# Designing a minibinder for aminoglycoside N6'-acetyltransferase

The target is aminoglycoside N6'-acetyltransferase: MIKLESFKKSDFKQLINWINSEEFLIQWSGNAFTFPLDEQQLEKYIESANTLAFKVVDEETSDVIGHISLGQIDNINKSARIGKVLVGNTKMRGRSIGKHMMKAVLHIAFDELKLHRVTLGVYDFNTSAISCYEKIGFVKEGLLRESKRVGETYWNLWEMSMLEYEWKK

The starting binder, and first baseline: QDFSNLILTPEEQKALEELTKALEEEREEAKKTPPGAERERHKRIAEDLHFDIRFLLLKAKRNRDIAEDRKQ

Structure prediction before any mutation:
Amino acid sequence: MIKLESFKKSDFKQLINWINSEEFLIQWSGNAFTFPLDEQQLEKYIESANTLAFKVVDEETSDVIGHISLGQIDNINKSARIGKVLVGNTKMRGRSIGKHMMKAVLHIAFDELKLHRVTLGVYDFNTSAISCYEKIGFVKEGLLRESKRVGETYWNLWEMSMLEYEWKK
Amino acid sequence: QDFSNLILTPEEQKALEELTKALEEEREEAKKTPPGAERERHKRIAEDLHFDIRFLLLKAKRNRDIAEDRKQ
């Protein structure tokens, strides 16, 4: 069992340690941060007006085991974007931590905020994440071909979405 | 998200009170309005106000958690 708690300054060092390469930073956050991740960047992130940033807490151990955000929260279109998804310390016990944290943030988006639409982006090589999101109910909308330059190569990004009437509580 | 122990600033409390009053008024107008476009307009406005209340509470909780942490 996991719960979402406010991400705050006391959580910064752990996240910075998890994000220990430029490629991993890009996978986790796209263009939101520059490597190396630092506390100044995270201070601005937690104060963002239309973003709710969460740490993921294991309820049994009280350990912080991940991160997830609900950003681009838009009252006019009733939409938001899940991002910064990270499972930092997952034990090999058959737990579906990624699935549980996604469902927890979808509960905030659809059940608490009553949004209409939630989106996310996932690089096409992250096939386990894509499979997880499809099983939850996300639908591919399109592939942004070679939209992210990484070193000497380019990455492709799937845009995926879920609508409120597709959400199974 | 559990708001049972959430302490609001005077500004947040005033905003919550104004939004709550506006929401109650729009819901009452919807009840008084015959089925049709005008009733649906009142319902849409009520849903927007309800969103604003929920988001205000979520942000207030975030802001209290951040402020408490910064006392370290």

Nothing here is measured by experiment; all structures and binding effects are computational predictions.

## Polar contacts along the binder's second helix

What is the likely effect of D48E? A predicted loss in binding. Binder Asp48 forms a salt bridge with target Lys78, whereas Glu48 only grazes that lysine. The charge is unchanged, so the extra methylene probably carries the carboxylate out of position. Asp48 stays.

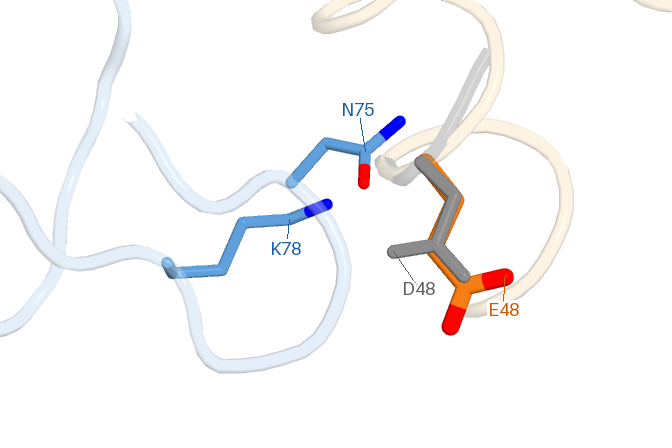
D48E, with the old side chain in gray, the new one in orange, and target Asn75 and Lys78 in blue. The close-ups each come from a single predicted structure, whose polar contacts are dashed; the text follows the consensus of the predictions, so the two can differ.

Would the binder bind better or worse after D69E? Worse, by prediction. Binder Asp69 rests against target Lys8 and Ser10, hydrogen-bonding to Ser10 and to the backbone of Lys9 and Ser10. With Glu69, the binder cannot be placed reliably. This target loop may need a short side chain, and the baseline keeps aspartate.

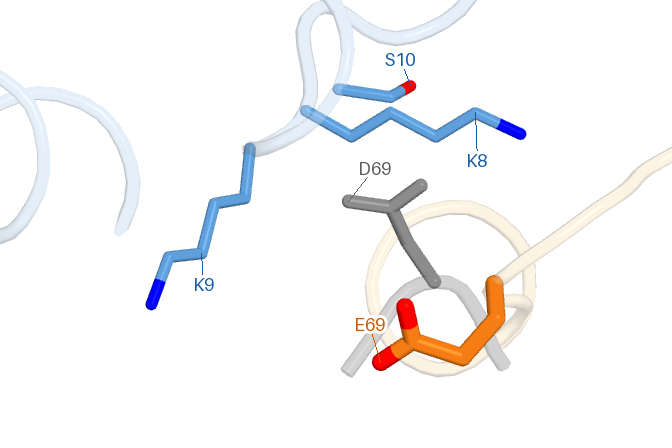
D69E beside target Lys8, Lys9 and Ser10.

## Around target Glu112 and Leu113

Q1K/R54H/I66M: keep or toss? Toss; predicted binding worsens greatly. In the baseline, binder Gln1, in a loop, and Arg54, on the second helix, both hydrogen-bond with target Glu112, while binder Ile66 meets target Ile46. The variant has no dependable bound structure, and the loss cannot be assigned to any one substitution.

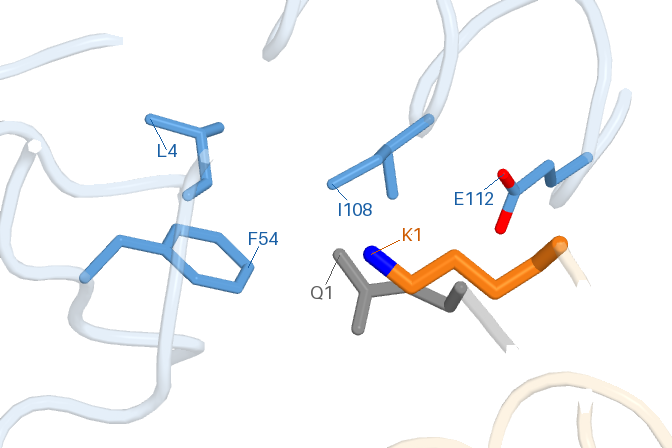
Q1K with target Leu4, Phe54, Ile108 and Glu112.

For R54D, in which direction does binding move? Downward, as computed. Binder Arg54 lies along target Glu112, Leu113 and Lys114 and hydrogen-bonds to the Glu112 backbone. The variant's placement is uncertain, but aspartate cannot donate that bond and may be repelled by the glutamate. The baseline stands.

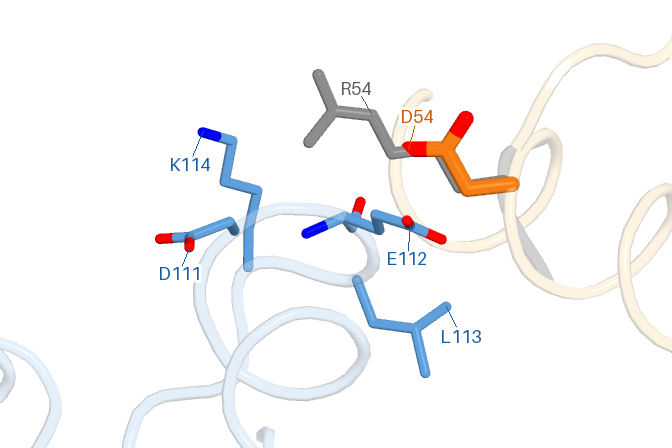
R54D beside target Asp111, Glu112, Leu113 and Lys114.

What is the verdict on F51L/F55W/D69N: tighter, looser or the same? Far looser, in the prediction, so it is discarded. Binder Phe51 contacts target Asn75, Lys78, Leu113 and Leu115, and binder Phe55 covers target Leu52, Ile73 and Leu113. The step reshapes this largely hydrophobic patch while removing the charge of binder Asp69 beside target Ser10. No convincing complex emerges to show which change matters most.

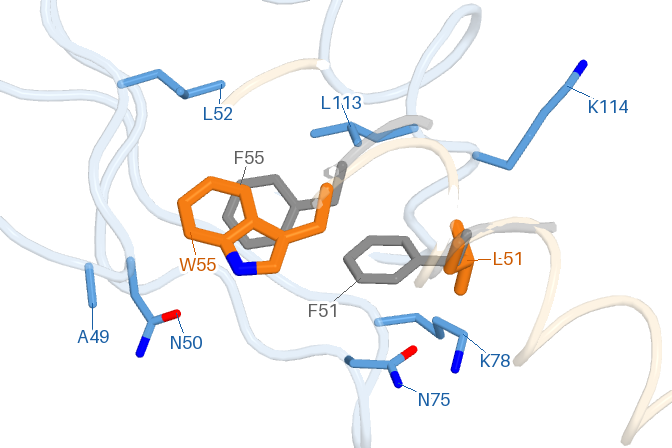
F55W and F51L laid onto the earlier design's pose, near target Leu52, Asn75, Lys78 and Leu113.

Could H50F give the binder a tighter hold? Yes, a much tighter one is predicted. Binder His50 has no consistent partner, whereas Phe50 lies against target Lys114, plausibly along the hydrocarbon part of the lysine. Binder Gln1 also gains contact with target Ile108, and binder Arg54 gains a salt bridge to target Glu112, so some of the benefit may be indirect. This variant becomes the baseline.

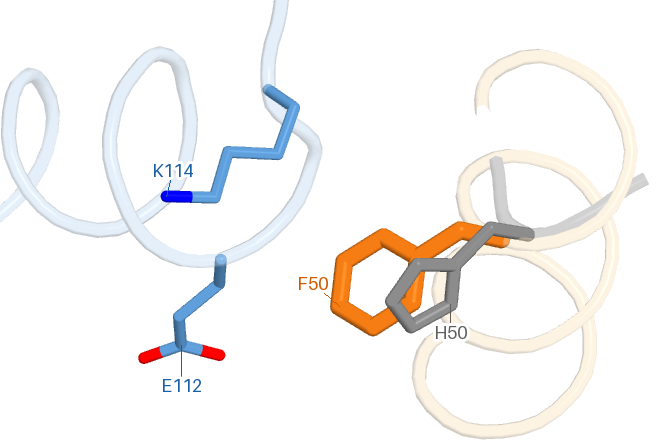
H50F beside target Glu112 and Lys114.

## The hydrophobic patch and the loop around target Thr51

What is F51S/F55L/R62L likely to do? It is expected to cause a large loss in binding. The binder gives up both rings facing target Ile73 and Leu113, along with Arg62, which hydrogen-bonds to the backbone of target Ser48 and Thr51. Reduced hydrophobic coverage is a plausible cause, but the variant has no trustworthy placement and the effects cannot be separated. It is set aside.

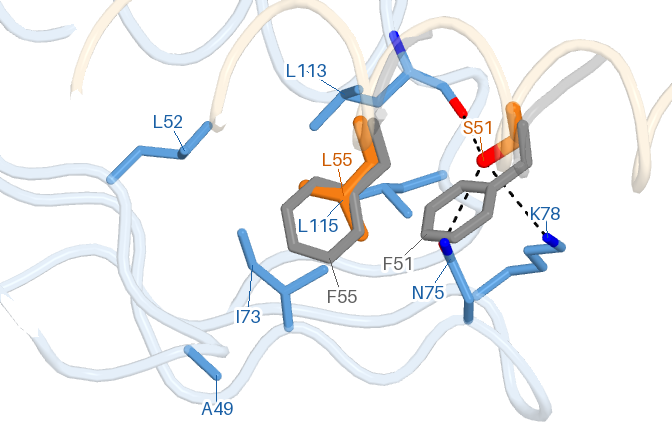
F51S and F55L among target Leu52, Ile73, Leu113 and Leu115.

Would binding be better or worse after F51L alone? Much worse, according to the model. Binder Phe51 sits among target Ile73, Asn75, Lys78, Leu113 and Leu115, and with leucine the bound arrangement becomes uncertain. This particular baseline seems to depend on the broad aromatic ring, so Phe51 stays.

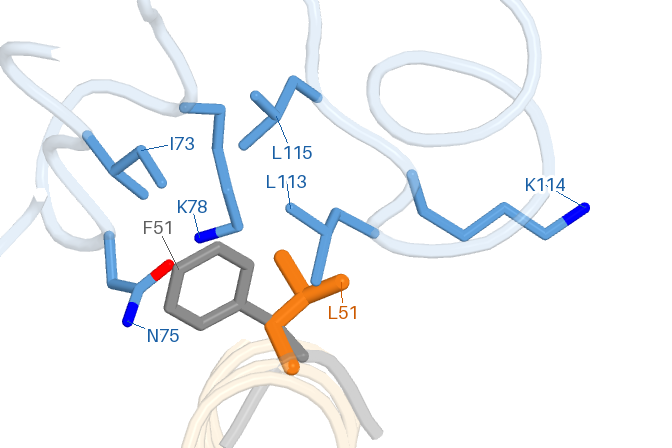
F51L with target Ile73, Asn75, Lys78, Leu113 and Leu115.

R54N/R62Y/I66M: keep or toss? Toss; computed binding falls sharply. The substitutions replace the binder residues that form the salt bridge to target Glu112, bond to the Ser48 and Thr51 backbone, and touch Ile46. With no reliable complex for the variant, the contacts cannot identify the cause.

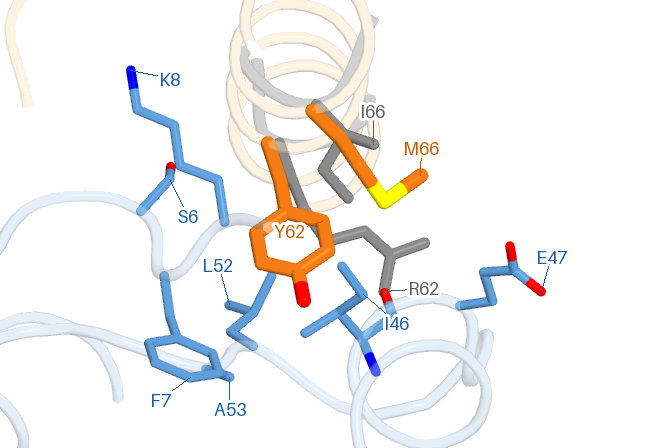
R62Y and I66M near target Ser6, Ile46, Glu47 and Leu52.

Which way does binding shift with F50Y/R54M/R62Q? Upward, by prediction, and all three substitutions enter the baseline. Binder Tyr50 keeps the contact with target Lys114 and adds a hydrogen bond to the Glu112 backbone, presumably through its hydroxyl. Binder Met54 still touches target Glu112, without the salt bridge.

Binder Gln62 only brushes the target, but binder Lys59 takes over the hydrogen bonds to the backbone of target Ser48 and Thr51. Binder Gln1 loses contact with target Ile108. The new bonds may outweigh the losses, though no single substitution can be credited.

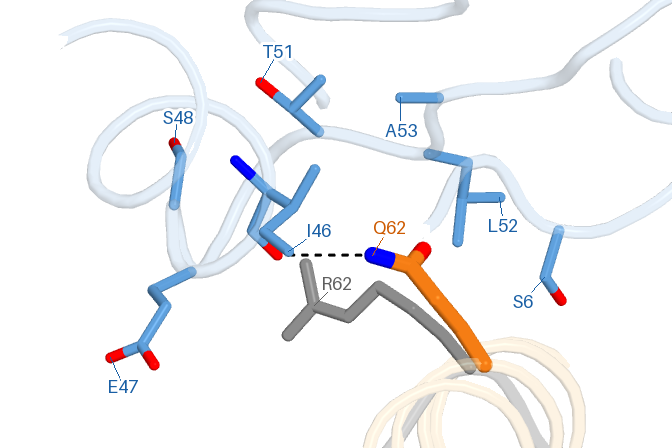
R62Q near target Ser6, Ile46, Ser48, Thr51, Leu52 and Ala53.

Is binding tighter, looser or the same with F51T/M54Y/K59S? Far looser, as modelled. In the baseline, binder Phe51 occupies the hydrophobic patch, Met54 meets target Glu112, and Lys59 rests on target Ala49 while bonding to the neighboring backbone. Threonine and serine may be too short and tyrosine too bulky, but no dependable structure distinguishes these explanations. The baseline is unchanged.

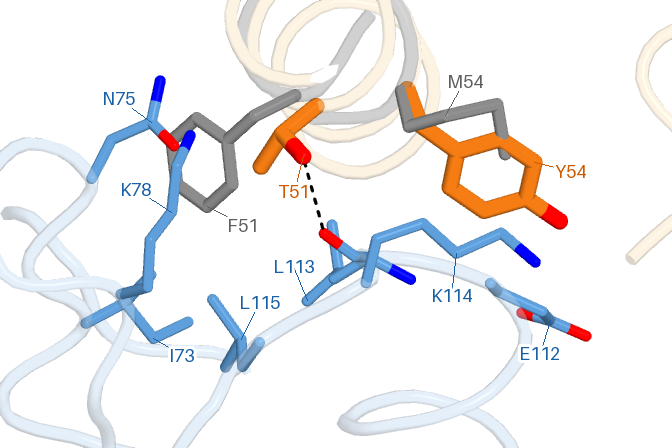
F51T and M54Y near target Ile73, Lys78, Glu112, Leu113 and Leu115.

## On and off the binding face of the helix

Could L56I tighten the binder's hold? No, the predicted hold stays similar. Neither leucine nor isoleucine at binder position 56 makes lasting contact with the target, which probably explains why this conservative exchange matters so little. Leu56 is retained.

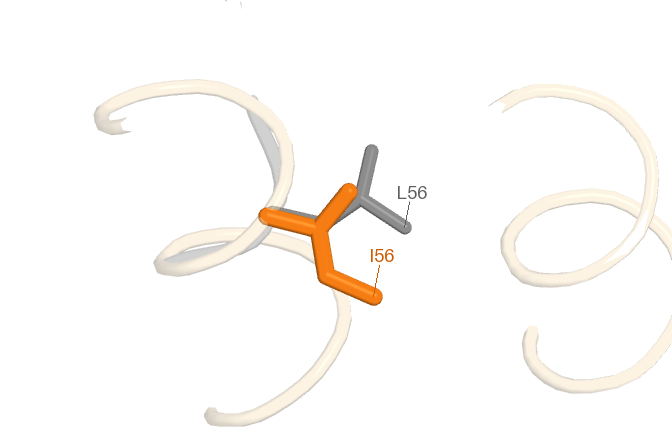
L56I, with no target residue close enough to be drawn.

What is the likely effect of F51Y/D65E/R70M? A large predicted loss in binding, so it is not adopted. Binder Tyr51 contacts target Glu112, Leu113 and Lys114, giving up Ile73, Asn75, Lys78 and Leu115. Binder Glu65 preserves the hydrogen bond that Asp65 makes to target Ser6, but Met70 loses the salt bridges of Arg70 to target Glu43 and Glu47.

Elsewhere, binder Gln1 and Tyr50 lose their hydrogen bonds to target Glu112, and the salt bridge to target Lys78 passes from binder Asp48 to Asp52. Both a displaced ring and the missing positive charge could contribute.

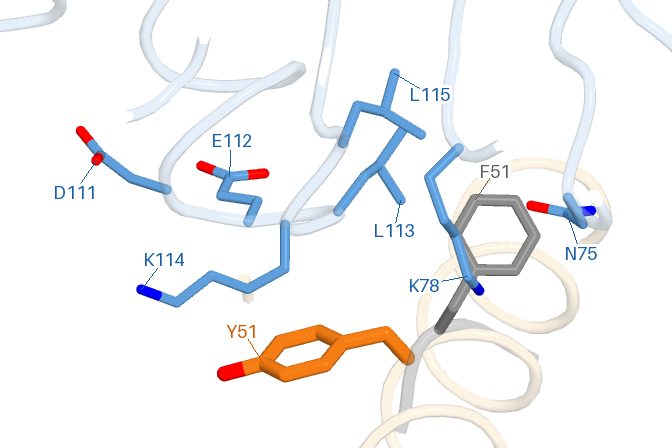
F51Y near target Asn75, Lys78, Glu112, Leu113, Lys114 and Leu115.

Would the present baseline bind better or worse after F51L? Neither; binding is expected to be similar. Binder Leu51 loses target Ile73 but keeps Asn75, Lys78, Leu113 and Leu115. Binder Glu47 gains a salt bridge to target Lys78, and binder Asp52 a hydrogen bond to target Asn75. Meanwhile, binder Phe55 trades target Leu113 for Asn50, and binder Gln1 loses its bond to target Glu112.

These changes may offset one another. The same substitution is very costly before F50Y/R54M/R62Q, so tolerance for leucine appears to depend on the rest of the binder. Phe51 stays.

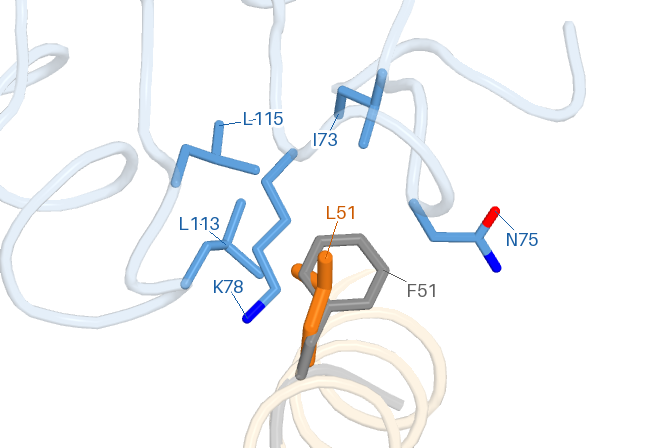
F51L among target Ile73, Asn75, Lys78, Leu113 and Leu115.

F55V: keep or toss? Toss; modelled binding is far weaker. Binder Phe55 presses against target Leu52, Ile73 and Leu113, whereas Val55 loses Leu52 and scarcely reaches the others. Binder Phe51 gains contact with target Asp74, and binder Asp52 bonds to target Asn75, but these do not make up the difference. Valine seems too small to span this hydrophobic surface.

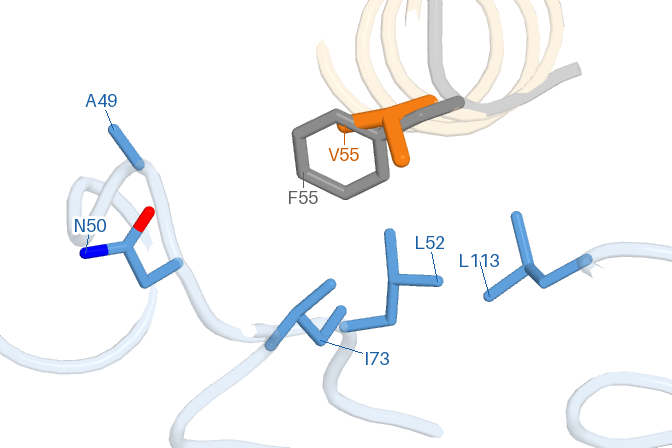
F55V with target Ala49, Asn50, Leu52, Ile73 and Leu113.

## The whole interface

The best design overall carries H50Y/R54M/R62Q and is predicted to bind far better than the start, in a confidently modelled complex: QDFSNLILTPEEQKALEELTKALEEEREEAKKTPPGAERERHKRIAEDLYFDIMFLLLKAKQNRDIAEDRKQ

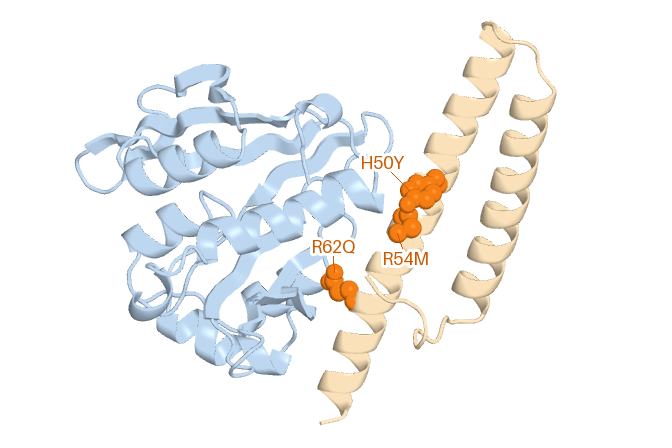
The final complex, with the target in pale blue, the binder in pale orange, and side chains that differ from the start as orange spheres.

The predictions favor a helix with a hydrophobic center, where binder Phe51, Phe55 and Leu58 together cover target Leu52, Ile73, Leu113 and Leu115. Beside them, they favor phenylalanine or tyrosine over histidine at binder position 50, against target Lys114. Tyrosine also reaches the backbone of target Glu112, a residue that binder Gln1 and Met54 both touch.

Around this center, the favored design uses short acids: binder Asp48 for target Lys78, and binder Asp69 for the loop at target Lys9 and Ser10. A long hydrogen-bond donor, binder Arg62 at first and Lys59 in the best design, meets the backbone of target Ser48 and Thr51. Binder Asp65, Ile66 and Arg70 pair with target Ser6, Ile46 and the acidic Glu43 and Glu47, respectively, although none is tested alone.

The predictions argue against lengthening binder Asp48 or Asp69 to glutamate, placing aspartate at position 54, or shrinking Phe55 to valine. At position 51, phenylalanine is the safest choice, since leucine is tolerated in only one of the backgrounds tried.